# Mutating a minibinder against the transcriptional regulator MntR

The target was the transcriptional regulator MntR from a Spirochaetota bacterium.

Target sequence: MTQSVEDYLEAVYLLSGESEDVRVTDLSARLSVKKPSVVHALKTLTQKNFVKREHYGTVRLTTEGYAAARKIFRRHTVIKQFLISALGESEENAEKDACALEHILSNEALVKIARFGKRRTNDTR

Starting binder sequence: PLSAEEIRELILEYWENGGEAELFRDSNGQLYVVVDRFDENGDMVKEFVPIYDEETLEVARELVAQQ

This is the structural model for those sequences.
């Protein structure tokens, strides 16, 4: 899946967590792109069975689209959470570093980072 | 379908392995609790567990909120 298609899919995922209804206008605003570009991307996502276009222009994730978007999102947030909670980085720097590190880190490091965050968060239990 | 206790066990098992849980309503309107984690190879393992009743929903909501 290409980077630009991934960006649109992730945007649908993030907006779906914020609102019941995700529309072309919401995606246009979130990604700072024009509506025709959004419509084109949504056709690609529909063809891949990642989204379903509903009446009144709403966009909803399929289980396949959710799984794909969630994988992208979780790799990023696992790293970012570690940088903030374990290392005390600012939000701004953690975001920048997570974006860079997610392309470099070995799978071993990612797994250990994910498990470290959960143990620290749930330590009192 | 899983019982409320089975959902609790599943979420806790995923948490122990660095995982997370989230409520998700799909394009057909079906509600799930979704658990995911990275396995030892860095691949994402996930399960979609359908929610049909208020007891299981309440357990899932409670645990997700604790994350």
């Amino acid at each position: 899946m290409t980077q630009s298609v991934e960006d649109y899919l992730e945007a649908v995922y993030l907006l779906s967590g914020e609102s019941e209804d995700v529309r072309v206008t919401d995606l246009s605003a979130r990604l700072s792109v024009k509506k025709p570009s959004v419509v084109h991307a949504l056709k690609t996502l529909t063809q891949k069975n990642f989204v379903k276009r509903e009446h009144y222009g709403t966009v909803r994730l399929t289980t396949e689209g959710y799984a794909a978007a969630r994988k992208i999102f979780r790799r990023h947030t696992v790293i970012k959470q570690f940088l903030i909670s374990a290392l005390g980085e600012s939000e701004e720097n953690a975001e920048k570093d997570a974006c860079a590190l997610e392309h470099i880190l070995s799978n071993e490091a990612l797994v250990k980072i994910a498990r470290f965050g959960k143990r620290r968060t749930n330590d009192t239990r | 379908p899983l019982s409320a206790e089975e959902i609790r066990e599943l979420i806790l098992e995923y948490w122990e392995n660095g995982g997370e849980a989230e409520l998700f309503r799909d394009s057909n309107g079906q509600l799930y609790v979704v658990v995911d984690r990275f396995d030892e190879n860095g691949d994402m393992v996930k399960e979609f567990v359908p929610i049909y009743d208020e007891e299981t929903l309440e357990v899932a909501r409670e645990l997700v909120a604790q994350q």

All structures and binding effects described here were predicted by computation, and none were measured.

## 1. D26M

D26M was predicted to diminish binding sharply relative to the starting design, which served as the first reference. Asp26, on the binder's first strand, had rested against the target's Thr63. The mutant could not be placed reliably on the target, so the cause was uncertain, but a hydrophobic side chain may have suited this spot less well than an acidic one.

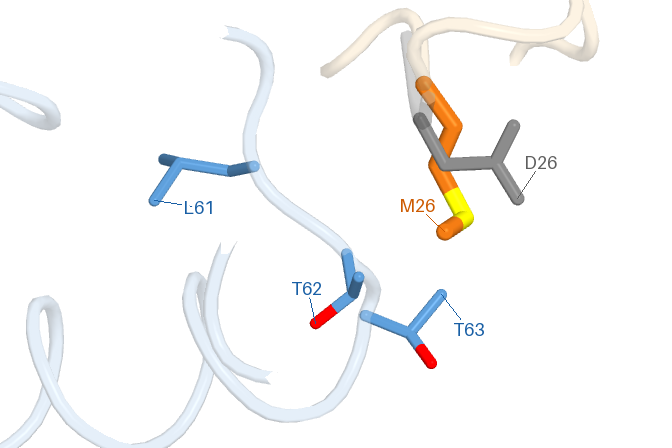
D26M overlaid on the reference pose near target Leu61, Thr62 and Thr63, with the old side chain in gray, the new one in orange and the target's residues in blue. In every panel, a dashed line is a polar contact in that particular model; the text counts only contacts that most of the models share.

## 2. E20G

Predicted affinity decreased greatly with E20G. Glu20, also on the first strand, had formed salt bridges with the target's Arg70 and Arg74 and lain against Arg74. With glycine, no dependable complex emerged. Removing the side chain eliminated both the charge pairing and the packing, and the added backbone flexibility may also have loosened the strand.

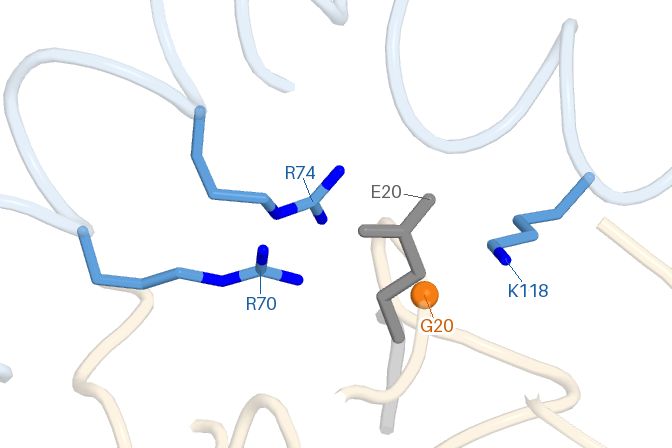
E20G overlaid on the reference pose, with target Arg70, Arg74 and Lys118.

## 3. G19E

G19E was predicted to be very damaging. The binder's Gly19 lay in a loop and only grazed the target's Arg74, and the mutant's binding mode was left unresolved. An acid near an arginine can look attractive, but glycine adopts backbone angles that other residues resist. The loop may have needed that freedom, particularly as the backbone of neighboring Gly18 was hydrogen-bonded to target Arg74.

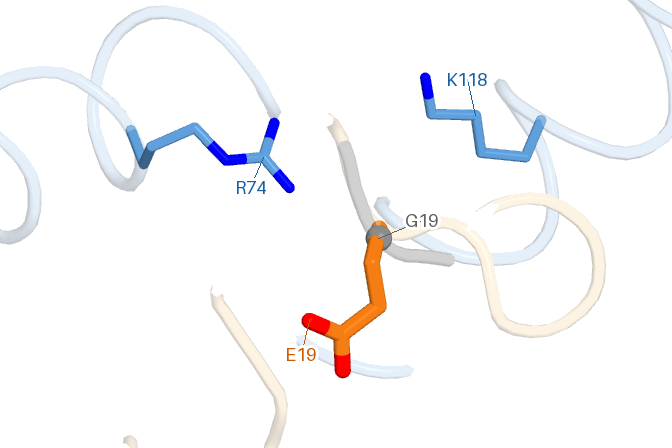
G19E overlaid on the reference pose, with target Arg74 and Lys118.

## 4. N28D

The N28D mutant was a much better predicted binder and became the reference. In a binder loop, Asn28 had made only glancing contact with Lys52 on a target strand, whereas Asp28 formed a salt bridge with it. Aspartate has nearly the same shape as asparagine, so the mutation added a complementary charge without demanding extra room, a plausible source of the gain.

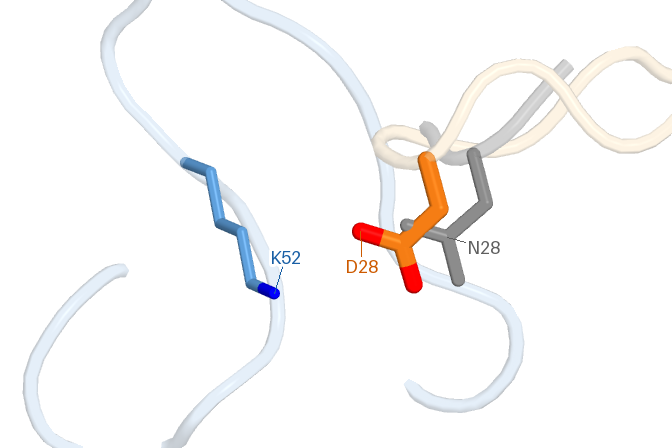
N28D beside target Lys52.

## 5. M44P

M44P was predicted to diminish binding severely. From the binder's third strand, Met44 had lain against the target's Lys71 and Arg74, whose long aliphatic stems can accommodate a hydrophobic partner. The mutant had no trustworthy docked structure. Proline lacks both methionine's reach and a backbone NH, so it could have cost the packing and distorted the strand together.

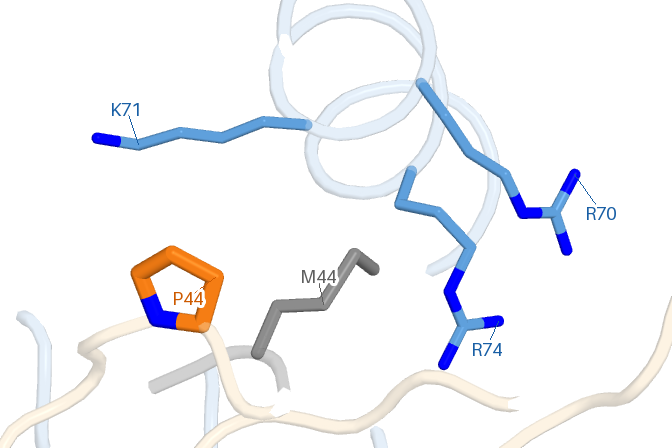
M44P with target Arg70, Lys71 and Arg74.

## 6. F38Y

With F38Y, predicted affinity decreased steeply. Phe38, on the binder's second strand, had nestled among the target's Arg74, Arg75 and Leu110, between helices. The tyrosine version did not settle into a credible pose. Since the only addition was a hydroxyl, the site probably had little room, or no hydrogen-bond partner, for a polar group at the ring's tip.

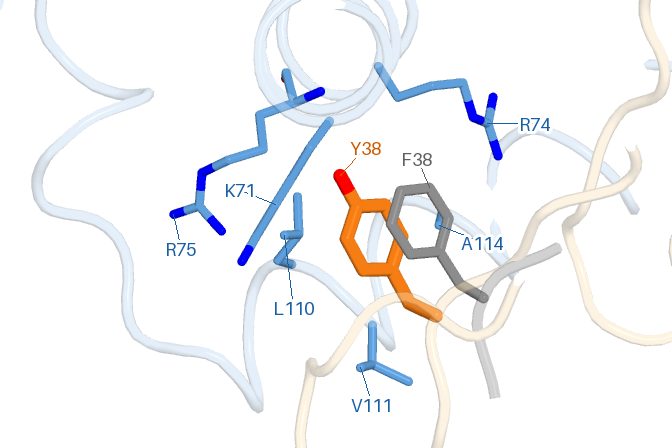
F38Y among target Lys71, Arg74, Arg75, Leu110, Val111 and Ala114.

## 7. D39F

D39F produced a poorer predicted binder. The binder's loop residue Asp39 had just brushed the target's Val111, and Phe39 made similarly faint contact with Asn107 and Val111. Next door, binder Phe38 gained packing against target Val78 and Ala114. These contacts did not explain the decline, although the large ring itself found little to rest on.

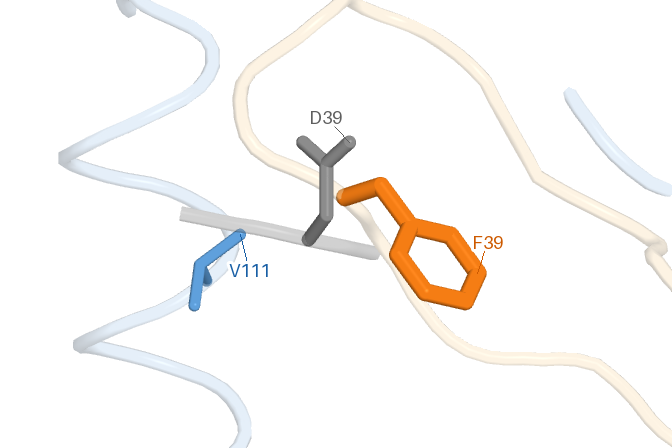
D39F near target Val111, with the reference binder overlaid on the mutant's pose.

## 8. E20Y

E20Y was predicted to be damaging. Tyr20 still leaned on the target's Arg74 and hydrogen-bonded to the backbone of Arg70, but the salt bridges to both arginines disappeared. The binder's Val34 picked up contacts with Arg70 and its Asp36 with Arg74, while its Ser27 slipped off target Arg60. Taken with E20G, this suggested that bulk could replace only part of what the glutamate supplied.

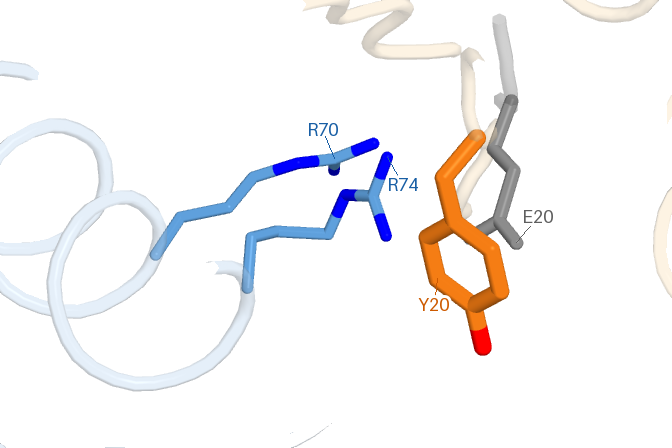
E20Y with target Arg70 and Arg74.

## 9. E40K

A large decrease in predicted affinity followed E40K. Glutamate and lysine at this binder loop position both only skimmed the target's Val111, so direct contacts offered no explanation. Longer-range electrostatics might have been responsible, since the mutation reversed a negative charge facing a target surface rich in arginine and lysine.

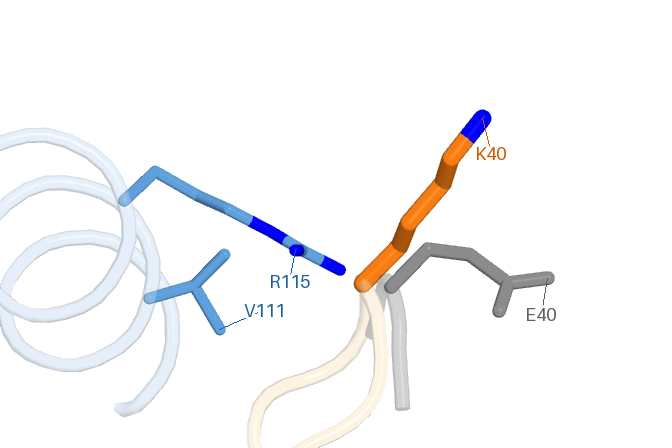
E40K near target Val111 and Arg115.

## 10. F38T

F38T was predicted to be highly damaging. The binder gave up the ring that had fitted against target Arg74, Arg75 and Leu110, and no convincing complex was obtained. Threonine is short and polar and probably left the site unfilled. Alongside F38Y, it pointed to a need for a large side chain without a polar group.

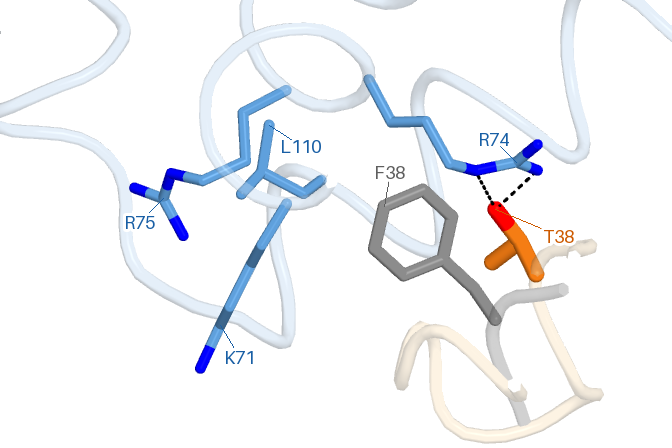
F38T among target Lys71, Arg74, Arg75 and Leu110.

## 11. F48R

The F48R mutant was a far poorer predicted binder. Phe48, on the binder's third strand, had covered Thr63, Tyr66 and Ala67 along a target helix. With arginine, the binder's placement became uncertain. A flexible cation was probably a poor substitute for a flat hydrophobic ring on this uncharged patch, especially with basic target residues farther along the helix.

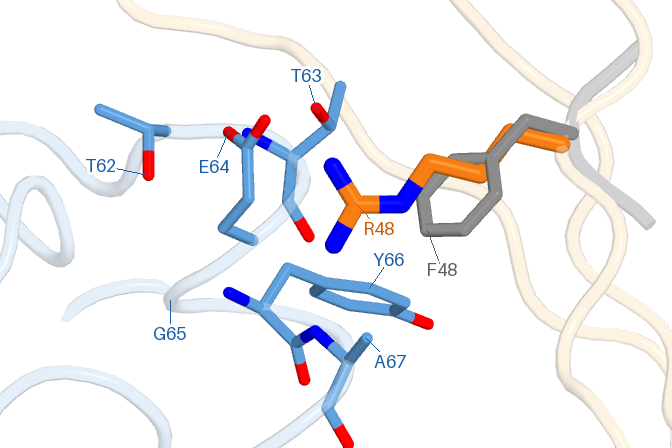
F48R overlaid on the reference pose along target residues Thr62 to Ala67.

## 12. K46M

K46M was predicted to boost binding, and this mutant, which retained N28D, became the reference. On the binder's third strand, Lys46 had packed against the target's Ala67, while Met46 reached Tyr66 and Arg70 as well. Elsewhere, binder Trp15 gained packing with target Lys118, and binder Asp36 with target Arg74. Methionine likely helped by keeping a long, adaptable side chain while removing a positive charge near Arg70.

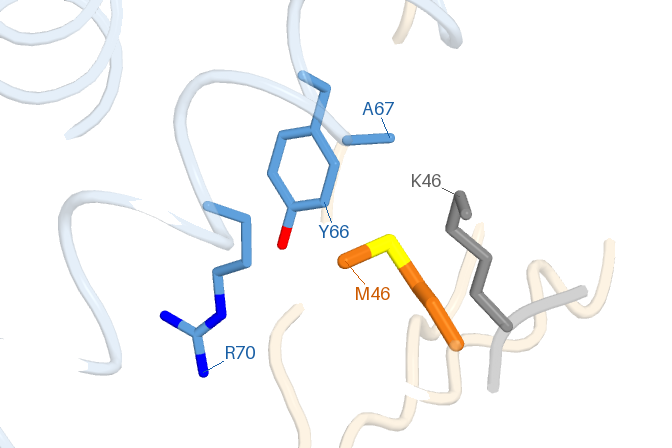
K46M against target Tyr66, Ala67 and Arg70.

## 13. V34I

Predicted affinity decreased with V34I. Both valine and isoleucine, on the binder's second strand, contacted the target's Tyr66, but the mutant lost the packing between binder Glu22 and target Tyr13. The extra carbon reached no new partner and may have nudged its neighbors. Any such problem was more likely one of shape than of size alone.

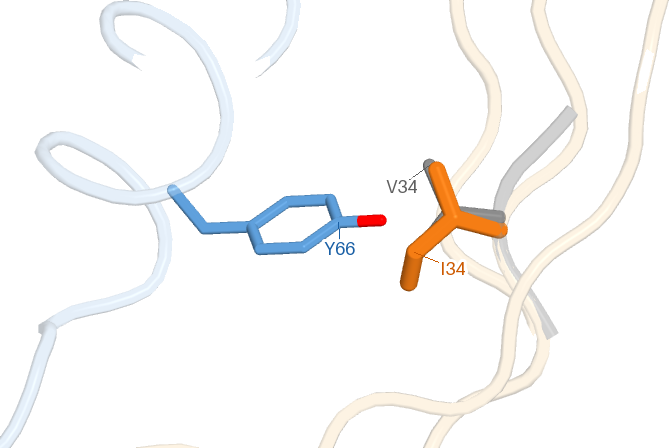
V34I against target Tyr66.

## 14. F48N

F48N was predicted to diminish binding. Where the binder's Phe48 had spanned target Thr63, Tyr66 and Ala67, Asn48 kept only a light touch on Thr63. Binder Trp15 also lost contact with target Lys118. Because a small neutral residue and a long charged one had both fared worse, the broad hydrophobic surface of phenylalanine seemed to be what mattered.

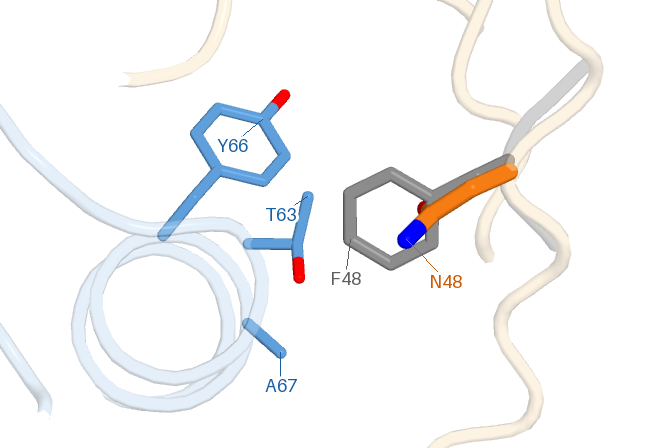
F48N with target Thr63, Tyr66 and Ala67.

## 15. D28N

The reversion D28N was predicted to be tolerated, with essentially no change from the reference. The binder's salt bridge to target Lys52 vanished, and Asn28 had no consistent partner. This tempered the earlier result at this position: with Met46 present, the bridge appeared dispensable, and the contacts did not reveal why. Asp28 stayed in the reference.

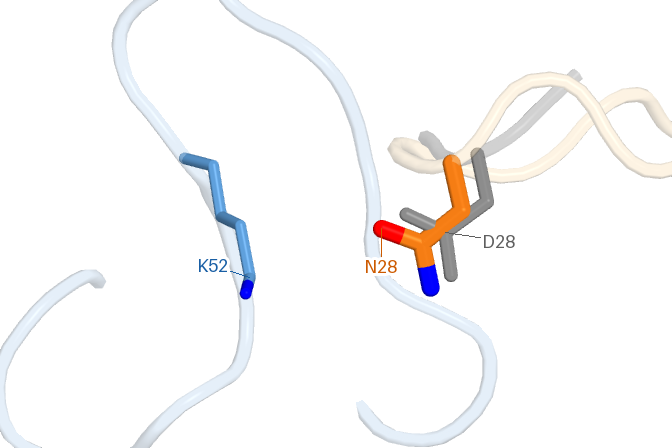
D28N beside target Lys52.

## 16. V34Y

V34Y left predicted affinity about the same and was not carried forward. Binder Tyr34 kept valine's contact with target Tyr66 and extended to Arg70. The binder's Phe24 and Ser27 gained packing on target Thr62, as did its Met46 on target Lys71.

In exchange, binder Gly18 and Glu22 lost their hydrogen bonds to target Arg74 and Tyr13, respectively, and binder Trp15 left target Lys118. The gains and losses apparently canceled.

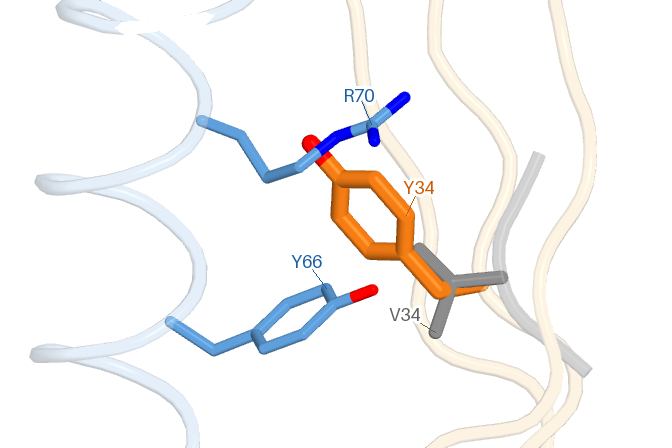
V34Y against target Tyr66 and Arg70.

## 17. D39I

D39I was predicted to be advantageous and joined N28D and K46M in the reference. Binder Ile39 only brushed target Asn107 and Val111, much as Asp39 had brushed Val111. The larger changes lay elsewhere: binder Phe38 gained packing on target Val78 and Val111, and binder Asn17 formed a hydrogen bond with target Arg115, while binder Asn41 lost its backbone hydrogen bond to target Asn107.

The branched isoleucine may have shaped the loop so that Phe38 seated better. That remained tentative, because D39F, on an earlier reference, had also extended Phe38's contacts yet fared worse.

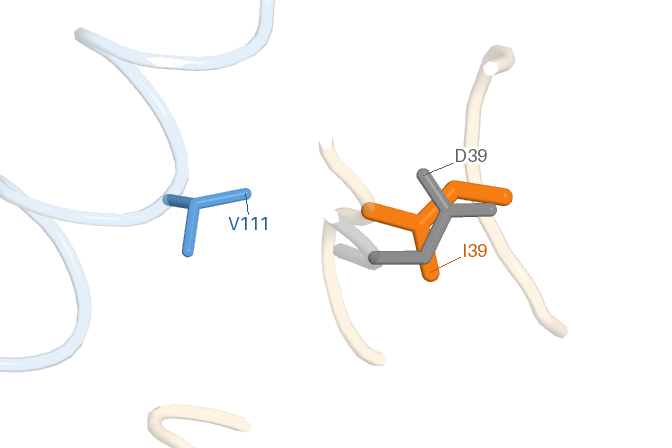
D39I near target Val111.

## 18. D26E

D26E was predicted to be tolerated, offering no clear gain, so the reference kept Asp26. The binder's longer Glu26 retained contact with target Thr63 and also reached Thr62. Set against D26M, this suggested that extra length was acceptable if the side chain stayed acidic or polar, though the two mutants were made on different references.

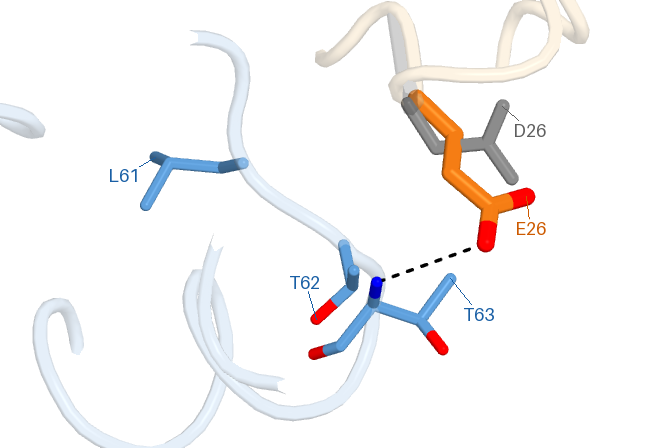
D26E near target Leu61, Thr62 and Thr63.

## The resulting design

The best design overall carried N28D, D39I and K46M. It was a much better predicted binder than the starting design, and its interface was modelled with confidence.

Final binder sequence: PLSAEEIRELILEYWENGGEAELFRDSDGQLYVVVDRFIENGDMVMEFVPIYDEETLEVARELVAQQ

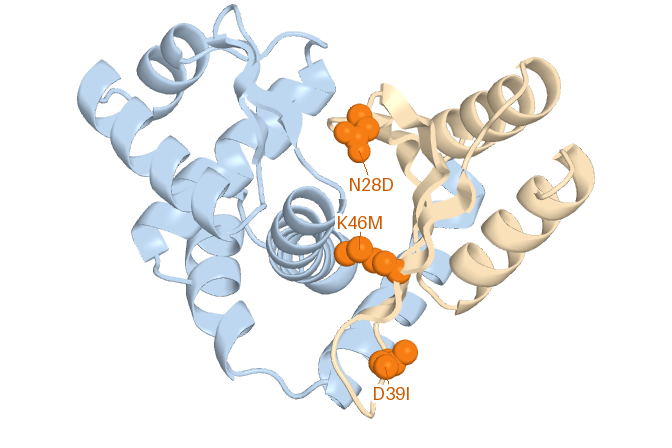
The whole final complex, with the target in pale blue, the binder in pale orange and the side chains that differ from the start as orange spheres.

## What the predictions favored on MntR

The predictions favored acidic residues facing the target's Arg70 and Arg74. Binder Glu20 and Asp36 paired with both, and Glu22 paired with Arg70 while hydrogen-bonding to target Tyr13 and Tyr66. Of these, only Glu20 was mutated, and neither glycine nor tyrosine could stand in for it. Binder Asp28 opposite target Lys52 was favored too, though its value seemed to depend on the rest of the sequence.

Hydrophobic packing carried the other main part of the interface. The predictions preferred phenylalanine at binder position 38, among target Arg74, Arg75, Val78, Leu110, Val111 and Ala114, and at position 48, over target Thr63, Tyr66 and Ala67. Methionine suited positions 44 and 46, along the target helix running from Ala67 to Arg74. Elsewhere on the binder, position 39 favored isoleucine over aspartate or phenylalanine, position 34 accepted valine or tyrosine more readily than isoleucine, and position 26 accepted either acid.

The predictions argued against placing positive charge at binder positions 40, 46 or 48, adding a hydroxyl to Phe38 or replacing either of these two phenylalanines with a small polar residue. They also disfavored methionine at position 26, and changes likely to strain the backbone, such as replacing Gly19 or putting proline at position 44.